# Mutations in a minibinder against tubulin-specific chaperone A

The target was tubulin-specific chaperone A from Aspergillus, possibly a single domain of it: MAPRSQLEIATASVLRLVKEEASYHRELQEQTERIKKLESEEGGDDENRGYMLKQERLALEETKKVLPSLKQKIEEAIAKLQSLLTEEGRKGPESSIEQLNAGKDAISKARTAEREIA

The starting design was a minibinder of 92 residues: HLNFLRNPEFREAIRRRVVEALARRLGIEPAEAEAPEDREILEVIRGKVDNPLDIPLDADEDATEERVEEFIEREAAIVKRRYALVKARFAA

Folding the sequences together gives this model.
């Protein structure tokens, strides 16, 4: 079906997964901010606020559950990409410099994102 | 040789399928949603599919399908909780 090389596919996969991870961390921040706002409200309906806090905390936990498996998928995607980069580099003059650089750049971006999230 | 997975119509069909699948997990048919809480959660779902989470594209139709299903499973629990919050807001 698709004519893209395995190296290009693996490169795109790493970049997509890193974007997905960043989006879940942004959602975590937004959830945390909403929880803080609900916790700081006084004089409201305690039963309604309690219900909303419970649901917001459960949503936060669901978002947190995604991150370990996504991190594992990112590591697996990086490992596959590294293998394909080695294979492409063995082609010598026939290697695609653009695909090699794109793959190396994707790994660098993934490692940078990993350090900033930690 | 052009990659059909980059066809805007194909991407839009996958997007609609994902939105419909997530909505149906909540008991909502998107074409029939009239309640304001249902319309609000549909916009939340559409936002998750459009931005910032990319729907995975792959050279292999089976691999694309697997990634779409994984996305739906990840998001189902999150959108279910969000829907409960939306309903609570409209009930107040």
């Amino acid at each position: 079906m698709a004519p893209r090389s395995q190296l290009e596919i693996a490169t795109a996969s790493v970049l997509r997964l890193v974007k997905e991870e960043a989006s879940y961390h942004r959602e975590l921040q937004e959830q945390t901010e909403r929880i803080k706002k609900l916790e700081s409200e006084e004089g409201g309906d305690d039963e309604n606020r309690g219900y909303m806090l419970k649901q917001e905390r459960l949503a936060l936990e669901e978002t947190k559950k995604v991150l370990p498996s996504l991190k594992q998928k990112i590591e697996e995607a990086i490992a596959k990409l590294q293998s394909l980069l080695t294979e492409e580099g063995r082609k010598g003059p026939e290697s695609s410099i653009e695909q090699l650089n794109a793959g190396k750049d994707a790994i660098s971006k993934a490692r940078t994102a990993e350090r900033e999230i930690a | 040789h052009l990659n059909f997975l980059r066809n805007p119509e194909f991407r839009e069909a996958i997007r609609r399928r994902v939105v419909e699948a997530l909505a149906r997990r909540l008991g909502i048919e998107p074409a029939e949603a009239e309640a304001p809480e249902d319309r609000e959660i549909l916009e939340v779902i559409r936002g998750k599919v459009d931005n910032p989470l990319d729907i995975p594209l792959d050279a292999d139709e089976d691999a694309t399908e697997e990634r779409v299903e994984e996305f739906i499973e990840r998001e189902a629990a999150i959108v279910k909780r969000r829907y409960a919050l939306v309903k609570a807001r409209f009930a107040a």

The site was a largely helical, highly charged surface. Binder helix 2 lay against target K19, S23 and E27. Binder helix 3 ran from target E20, Y24 and K73, across E62 and T63, to a less charged patch around Y51, M52 and Q55.

Nothing was measured in a laboratory: every structure and every outcome was computed. Each candidate carried one mutation and was compared with the incumbent, the best design up to that point.

## Candidate 1: A59M

A59M left predicted affinity about the same, so the starting design remained the incumbent. Binder A59, in helix 2, had no consistent contact with the target, and methionine only grazed target R4 and I9. The longer side chain apparently buried too little surface to matter.

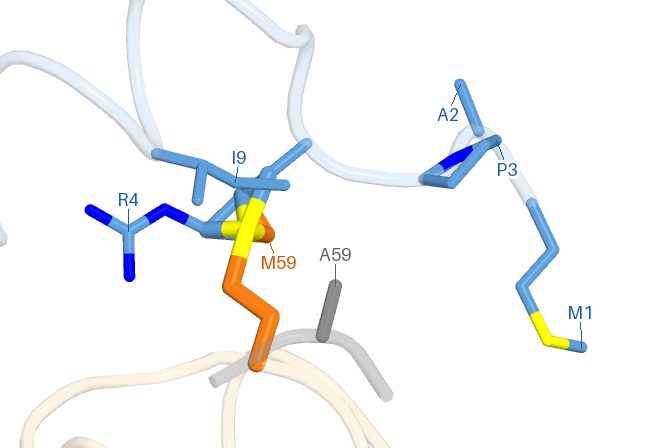
Binder mutation A59M near target R4 and I9, with the old side chain in gray, the new one in orange and target residues in blue. These views use one predicted model apiece and draw its polar contacts as dashes; the text counts only contacts that most of the models share.

## Candidate 2: P52F

With P52F, computed binding went up sharply, and this candidate became the incumbent. The proline in helix 2 had rested on target S23, whereas phenylalanine only brushed target E20. The larger change was nearby, where binder I55 now packed against target R16, K19 and E20.

Proline restricts the backbone and lacks the amide hydrogen used in helical hydrogen bonds. Replacing it may have let helix 2 settle differently, which would make the benefit mostly indirect.

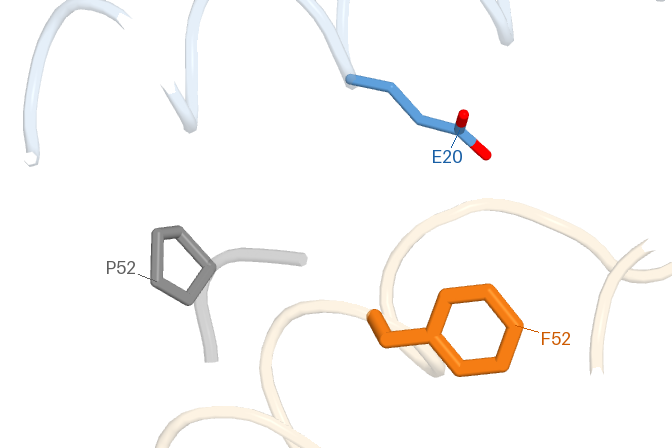
P52F beside target E20, with the old binder laid onto the new pose.

## Candidate 3: I78Y

I78Y was strongly disfavored by the calculation and was dropped. Binder I78, in helix 3, had packed against target E62 and T63. With tyrosine, the binder could not be placed reliably, so there were no new contacts to interpret. A large, rigid ring may not have fitted the space.

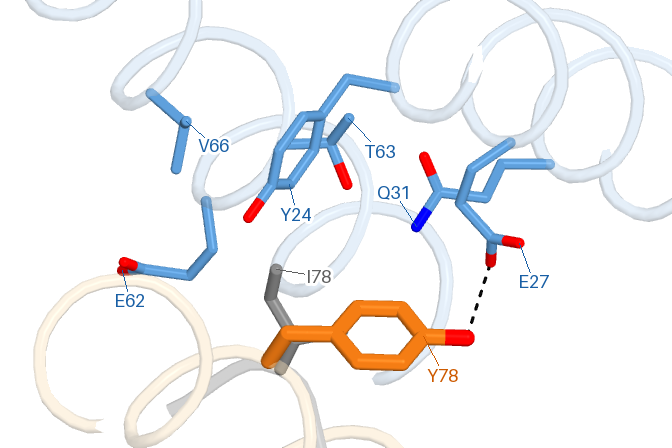
I78Y among target Y24, E27, E62, T63 and V66.

## Candidate 4: I78D

I78D also ranked far lower than the incumbent. The isoleucine's packing on target E62 and T63 again gave way to an uncertain binding arrangement. Aspartate is short and negative, so it plausibly gave up packing surface while bringing a like charge toward target E27 and E62.

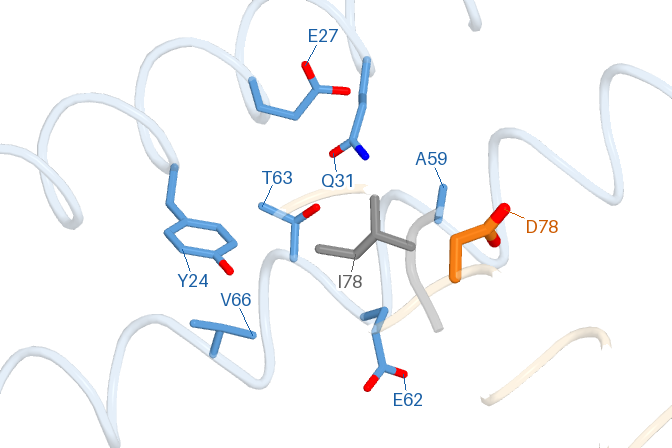
I78D with target Y24, E27, E62 and T63.

## Candidate 5: R81V

Predicted affinity was lower with R81V, and arginine stayed. From helix 3, binder R81 had hydrogen-bonded to target Q55 and lain against target L58 and A59. Valine kept the packing but could not make the hydrogen bond, and binder A84 also lost touch with Q55. The looser hold on that glutamine was a likely cause.

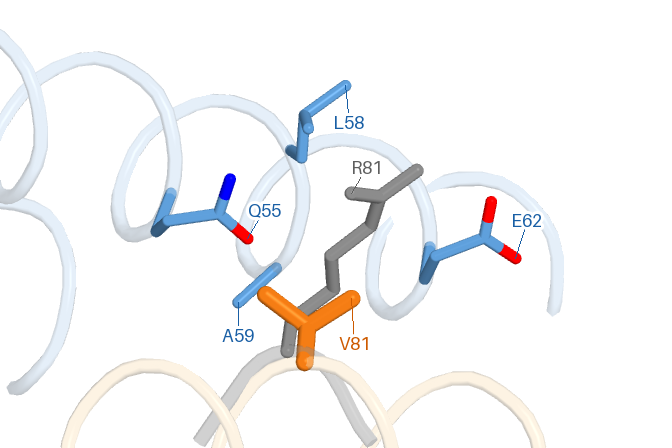
R81V facing target Q55, L58, A59 and E62.

## Candidate 6: I78V

Computed binding went down steeply with I78V, which was set aside. Valine still touched target E62 but no longer reached T63. Binder R81 gained packing on target E62 while losing its hydrogen bond to target Q55; binder A84 also left Q55, and binder I55 left target E20. Valine is just one carbon smaller than isoleucine, which suggests that reach at this position helped seat both helices.

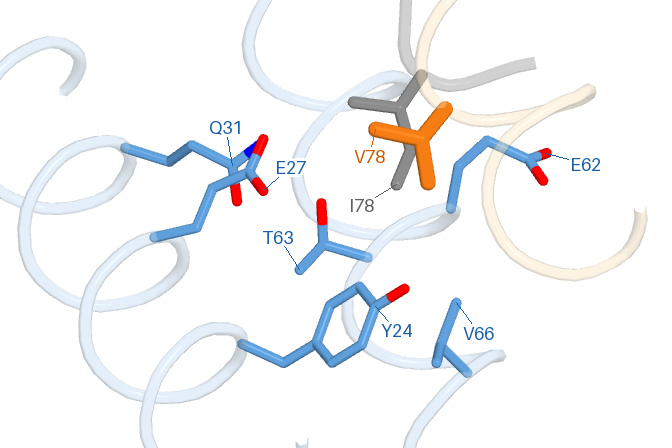
I78V with target Y24, E62, T63 and V66.

## Candidate 7: A84L

A84L ranked level with the incumbent and was not kept. Alanine and leucine at this helix 3 position both leaned on target Q55, so the added bulk found no new partner. A salt bridge appeared between binder D58 and target R16, without a net predicted benefit.

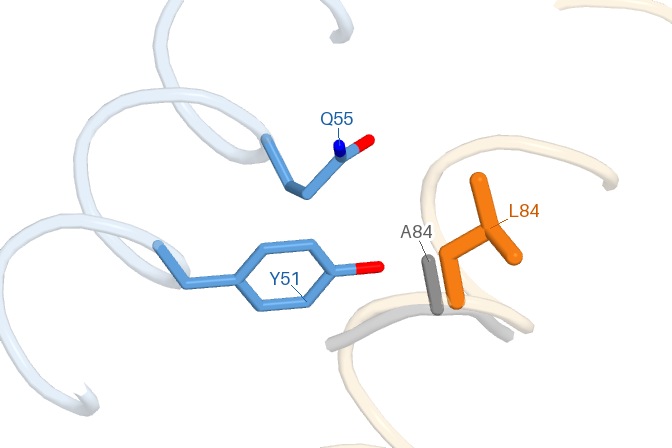
A84L next to target Y51 and Q55.

## Candidate 8: L85G

L85G was computed to be favorable and joined P52F in the incumbent. The leucine in helix 3 had packed against target M52, Q55 and E56, while glycine only skimmed M52 and Q55. Elsewhere, binder R82 gained packing on target R34, and binder E75 was no longer close to the like charge of target E27.

Glycine usually costs both packing and helix stability. One reading is that the leucine, despite its contacts, had been too bulky for the helix to lie comfortably.

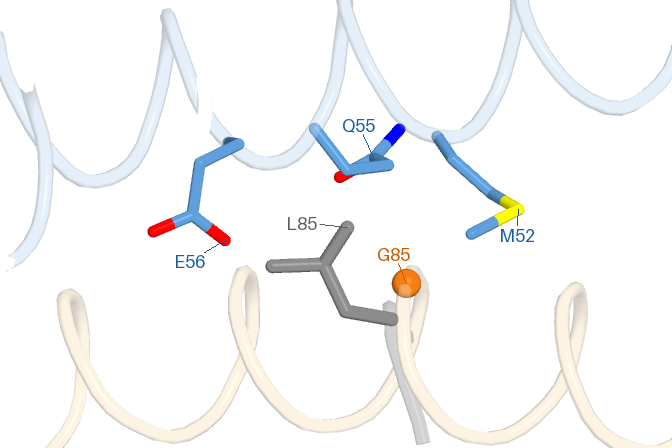
L85G opposite target M52, Q55 and E56.

## Candidate 9: P56V

Predicted affinity was higher with P56V, which was carried forward alongside P52F and L85G. The proline in helix 2 had lightly touched target R16 and K19, and valine merely grazed R16. However, binder A59 now packed on target L15 and R16, and binder D60 made a backbone hydrogen bond to target R4, although binder R67 lost a salt bridge to target E20. As at position 52, removing a proline seemed to help neighboring residues reach the target.

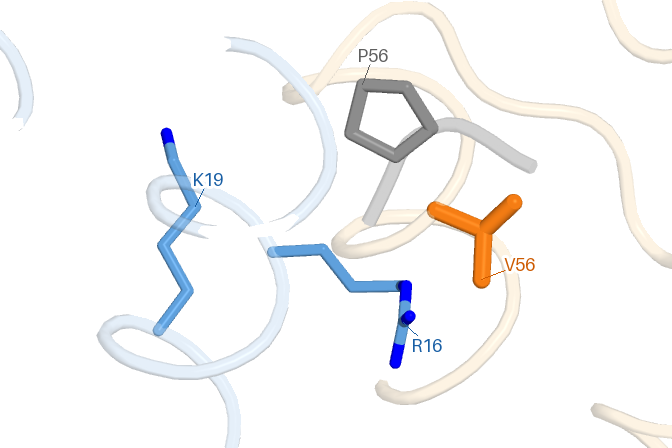
P56V near target R16 and K19.

## Candidate 10: G85P

G85P ranked lower than the new incumbent, so glycine remained. Proline packed on target Q55, which glycine had hardly touched, but binder R81 and A84 lost their contacts with that residue. R81 instead formed a salt bridge with target E62, and binder A88 lost a backbone hydrogen bond to target N48. Proline probably distorted this end of helix 3.

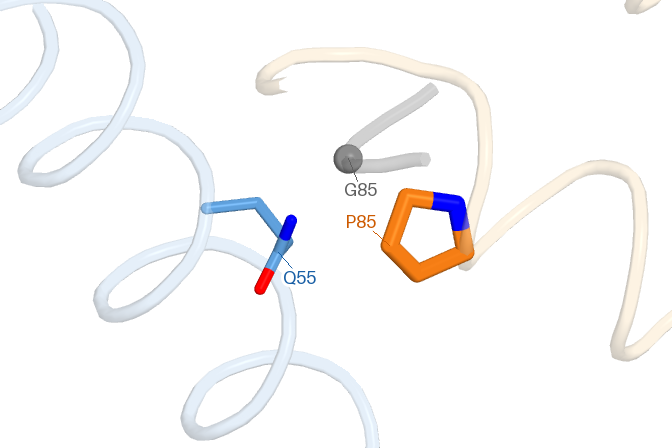
G85P beside target Q55, with the old binder superimposed on the new pose.

## Candidate 11: I55V

The calculation was indifferent to I55V, and isoleucine was retained. In helix 2, binder I55 had packed on target R16, K19 and E20, and valine kept the first two. Arginine and lysine have nonpolar stems beneath their charged tips, and the smaller hydrophobic residue apparently covered them adequately.

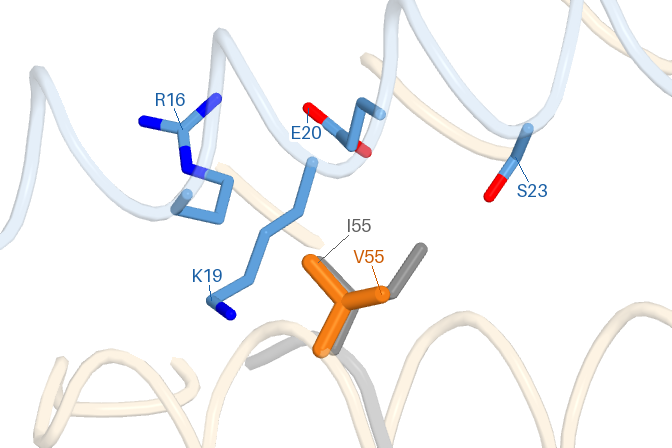
I55V with target R16, K19, E20 and S23.

## Candidate 12: R67Y

R67Y was computed to be unfavorable and was discarded. Binder R67, in helix 3, had packed against target R16 despite their shared positive charge. Tyrosine kept the packing, removed the like-charge pairing and added a hydrogen bond to R16. These changes looked helpful, so the contacts did not explain the result.

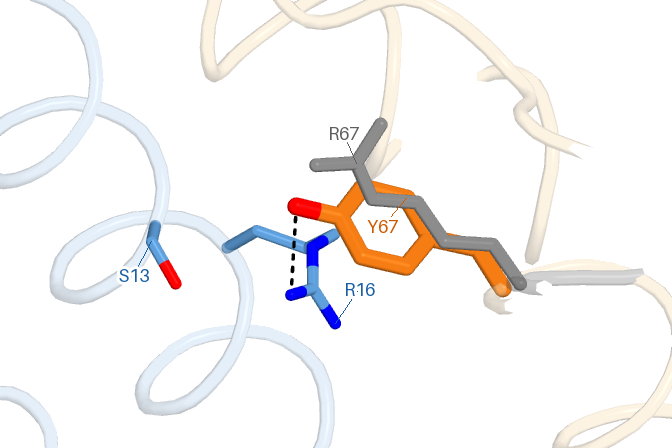
R67Y alongside target S13 and R16.

## Candidate 13: I78Q

Computed binding held steady with I78Q, leaving the incumbent in place. Where isoleucine had packed on target E62 and T63, glutamine packed on target A59 and E62 and hydrogen-bonded to target E27. Among other shifts, binder E70 lost its salt bridge to target K73.

Glutamine is uncharged, longer than valine and slimmer than tyrosine, which may explain why it was tolerated. The earlier mutations at this position were made on a different incumbent, however, so the comparison was imperfect.

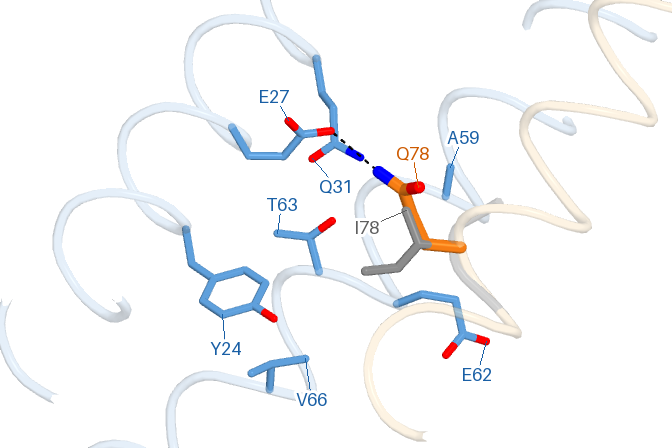
I78Q among target E27, A59, E62 and T63.

## Candidate 14: I55N

I55N lowered predicted affinity and was not adopted. Of the isoleucine's partners, target R16, K19 and E20, asparagine kept only K19. Binder A59 also lost its packing on target L15 and R16, and binder H1 left target R4. New contacts, including binder V56 on target E20, did not appear to compensate. Since the similarly sized valine had been tolerated, polarity was the likelier problem.

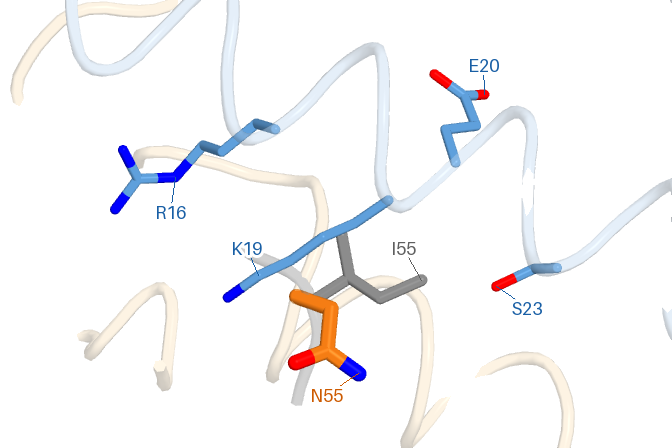
I55N facing target R16, K19, E20 and S23.

## Candidate 15: R81H

R81H ranked about the same as the incumbent, which kept its arginine. Histidine reproduced both the hydrogen bond to target Q55 and the packing on target L58 and A59. Taken with R81V, this suggested that hydrogen bonding mattered more here than arginine's full length or charge.

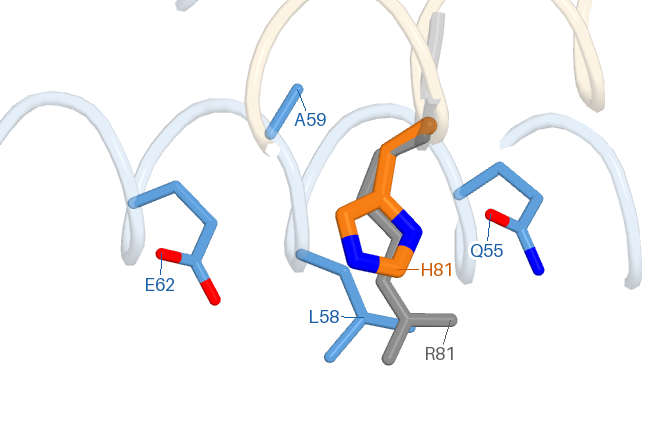
R81H with target Q55, L58, A59 and E62.

## Candidate 16: G85A

G85A was neither favored nor disfavored by the calculation, and glycine stayed. Alanine rested on target E56, in place of glycine's faint contacts with target M52 and Q55. The position thus seemed to suit small residues better than bulky leucine or backbone-constraining proline.

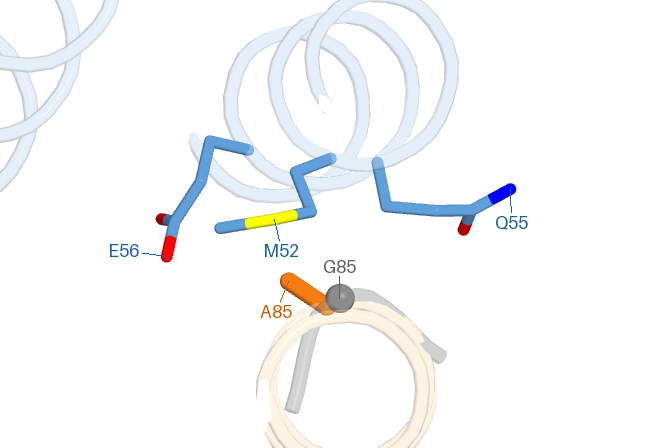
G85A near target M52, Q55 and E56.

## Candidate 17: V79L

Predicted affinity hardly moved with V79L, and the incumbent stood. Neither valine nor leucine at this helix 3 position made lasting contact with the target, consistent with a conservative swap outside the interface.

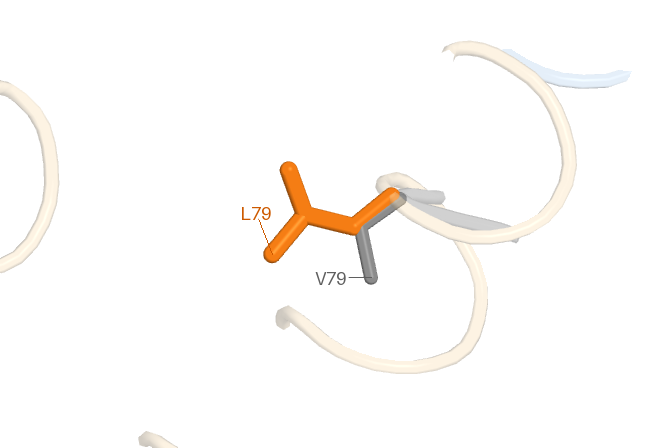
V79L, with no target residue near enough to be drawn.

## Candidate 18: E70D

E70D was computed to be neutral and was not carried forward. Although shorter than glutamate, aspartate preserved the salt bridge from helix 3 to target K73. Binder A59 lost its packing on target L15, and binder D60 a salt bridge to target R4, at no evident cost in rank.

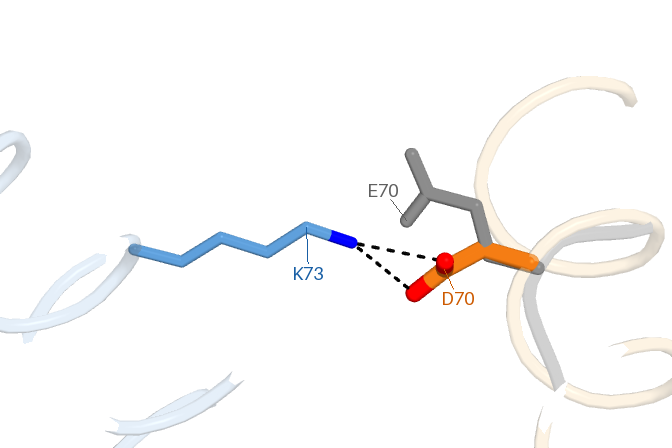
E70D beside target K73.

## Candidate 19: E75N

With E75N, computed binding was essentially unchanged, so glutamate remained. Both residues packed on and hydrogen-bonded to target Y24 from helix 3. Asparagine removed a like charge near target E27, but binder R74 lost its own hydrogen bond to Y24. The two effects may have canceled, or both may have been small.

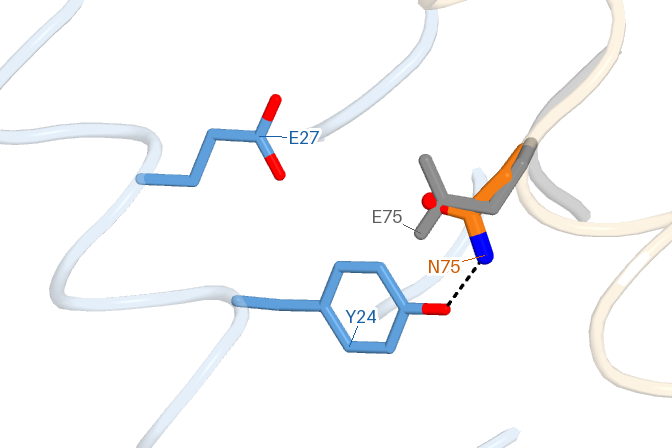
E75N with target Y24 and E27.

## The final design: P52F+L85G+P56V

The best design overall was candidate 9, which carried P52F+L85G+P56V and ranked far higher than the start.

Its sequence was: HLNFLRNPEFREAIRRRVVEALARRLGIEPAEAEAPEDREILEVIRGKVDNFLDIVLDADEDATEERVEEFIEREAAIVKRRYAGVKARFAA

Its interface was predicted with confidence. Binder helix 2 and the following loop covered the region around target R16 and K19, with salt bridges from binder K48, D60 and E61 to target E27, R4 and R16, respectively. Helix 3 extended along the site to target Y51 and M52.

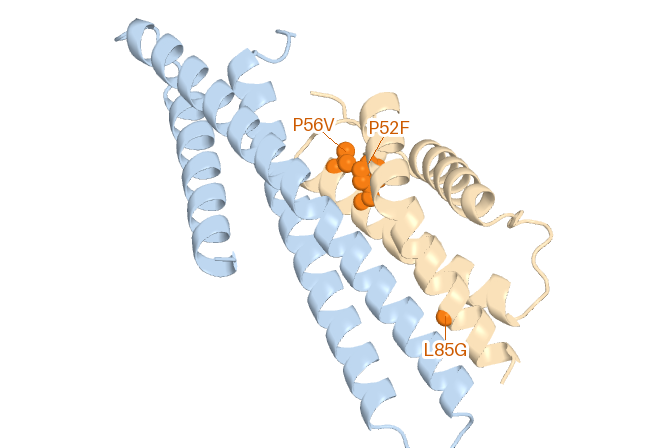
The whole final complex, with the target in pale blue, the binder in pale orange and the side chains that differ from the start as orange spheres.

## What this target wants from a binder

In binder helix 2, the predictions favored replacing the prolines at 52 and 56, here with phenylalanine and valine, apparently because their neighbors then packed better. They also favored a hydrophobic side chain at 55, either isoleucine or valine, against target R16 and K19.

In binder helix 3, position 78 was the most sensitive of those tested. The predictions favored a medium-sized, uncharged residue with enough reach, isoleucine or glutamine, beside target E62. Binder position 81 did best with arginine or histidine, which could pack on target L58 and A59 while hydrogen-bonding to Q55, and binder position 85 with glycine or alanine. Either acid served at binder 70 opposite target K73, as did glutamate or asparagine at binder 75 opposite target Y24. Binder R74 contacted target E20, Y24 and V66, but its importance was never tested.

The predictions argued against tyrosine, aspartate or valine at binder position 78, asparagine at 55, tyrosine at 67, valine at 81, and leucine or proline at 85. Extra bulk at binder positions 59, 79 and 84 brought no computed gain.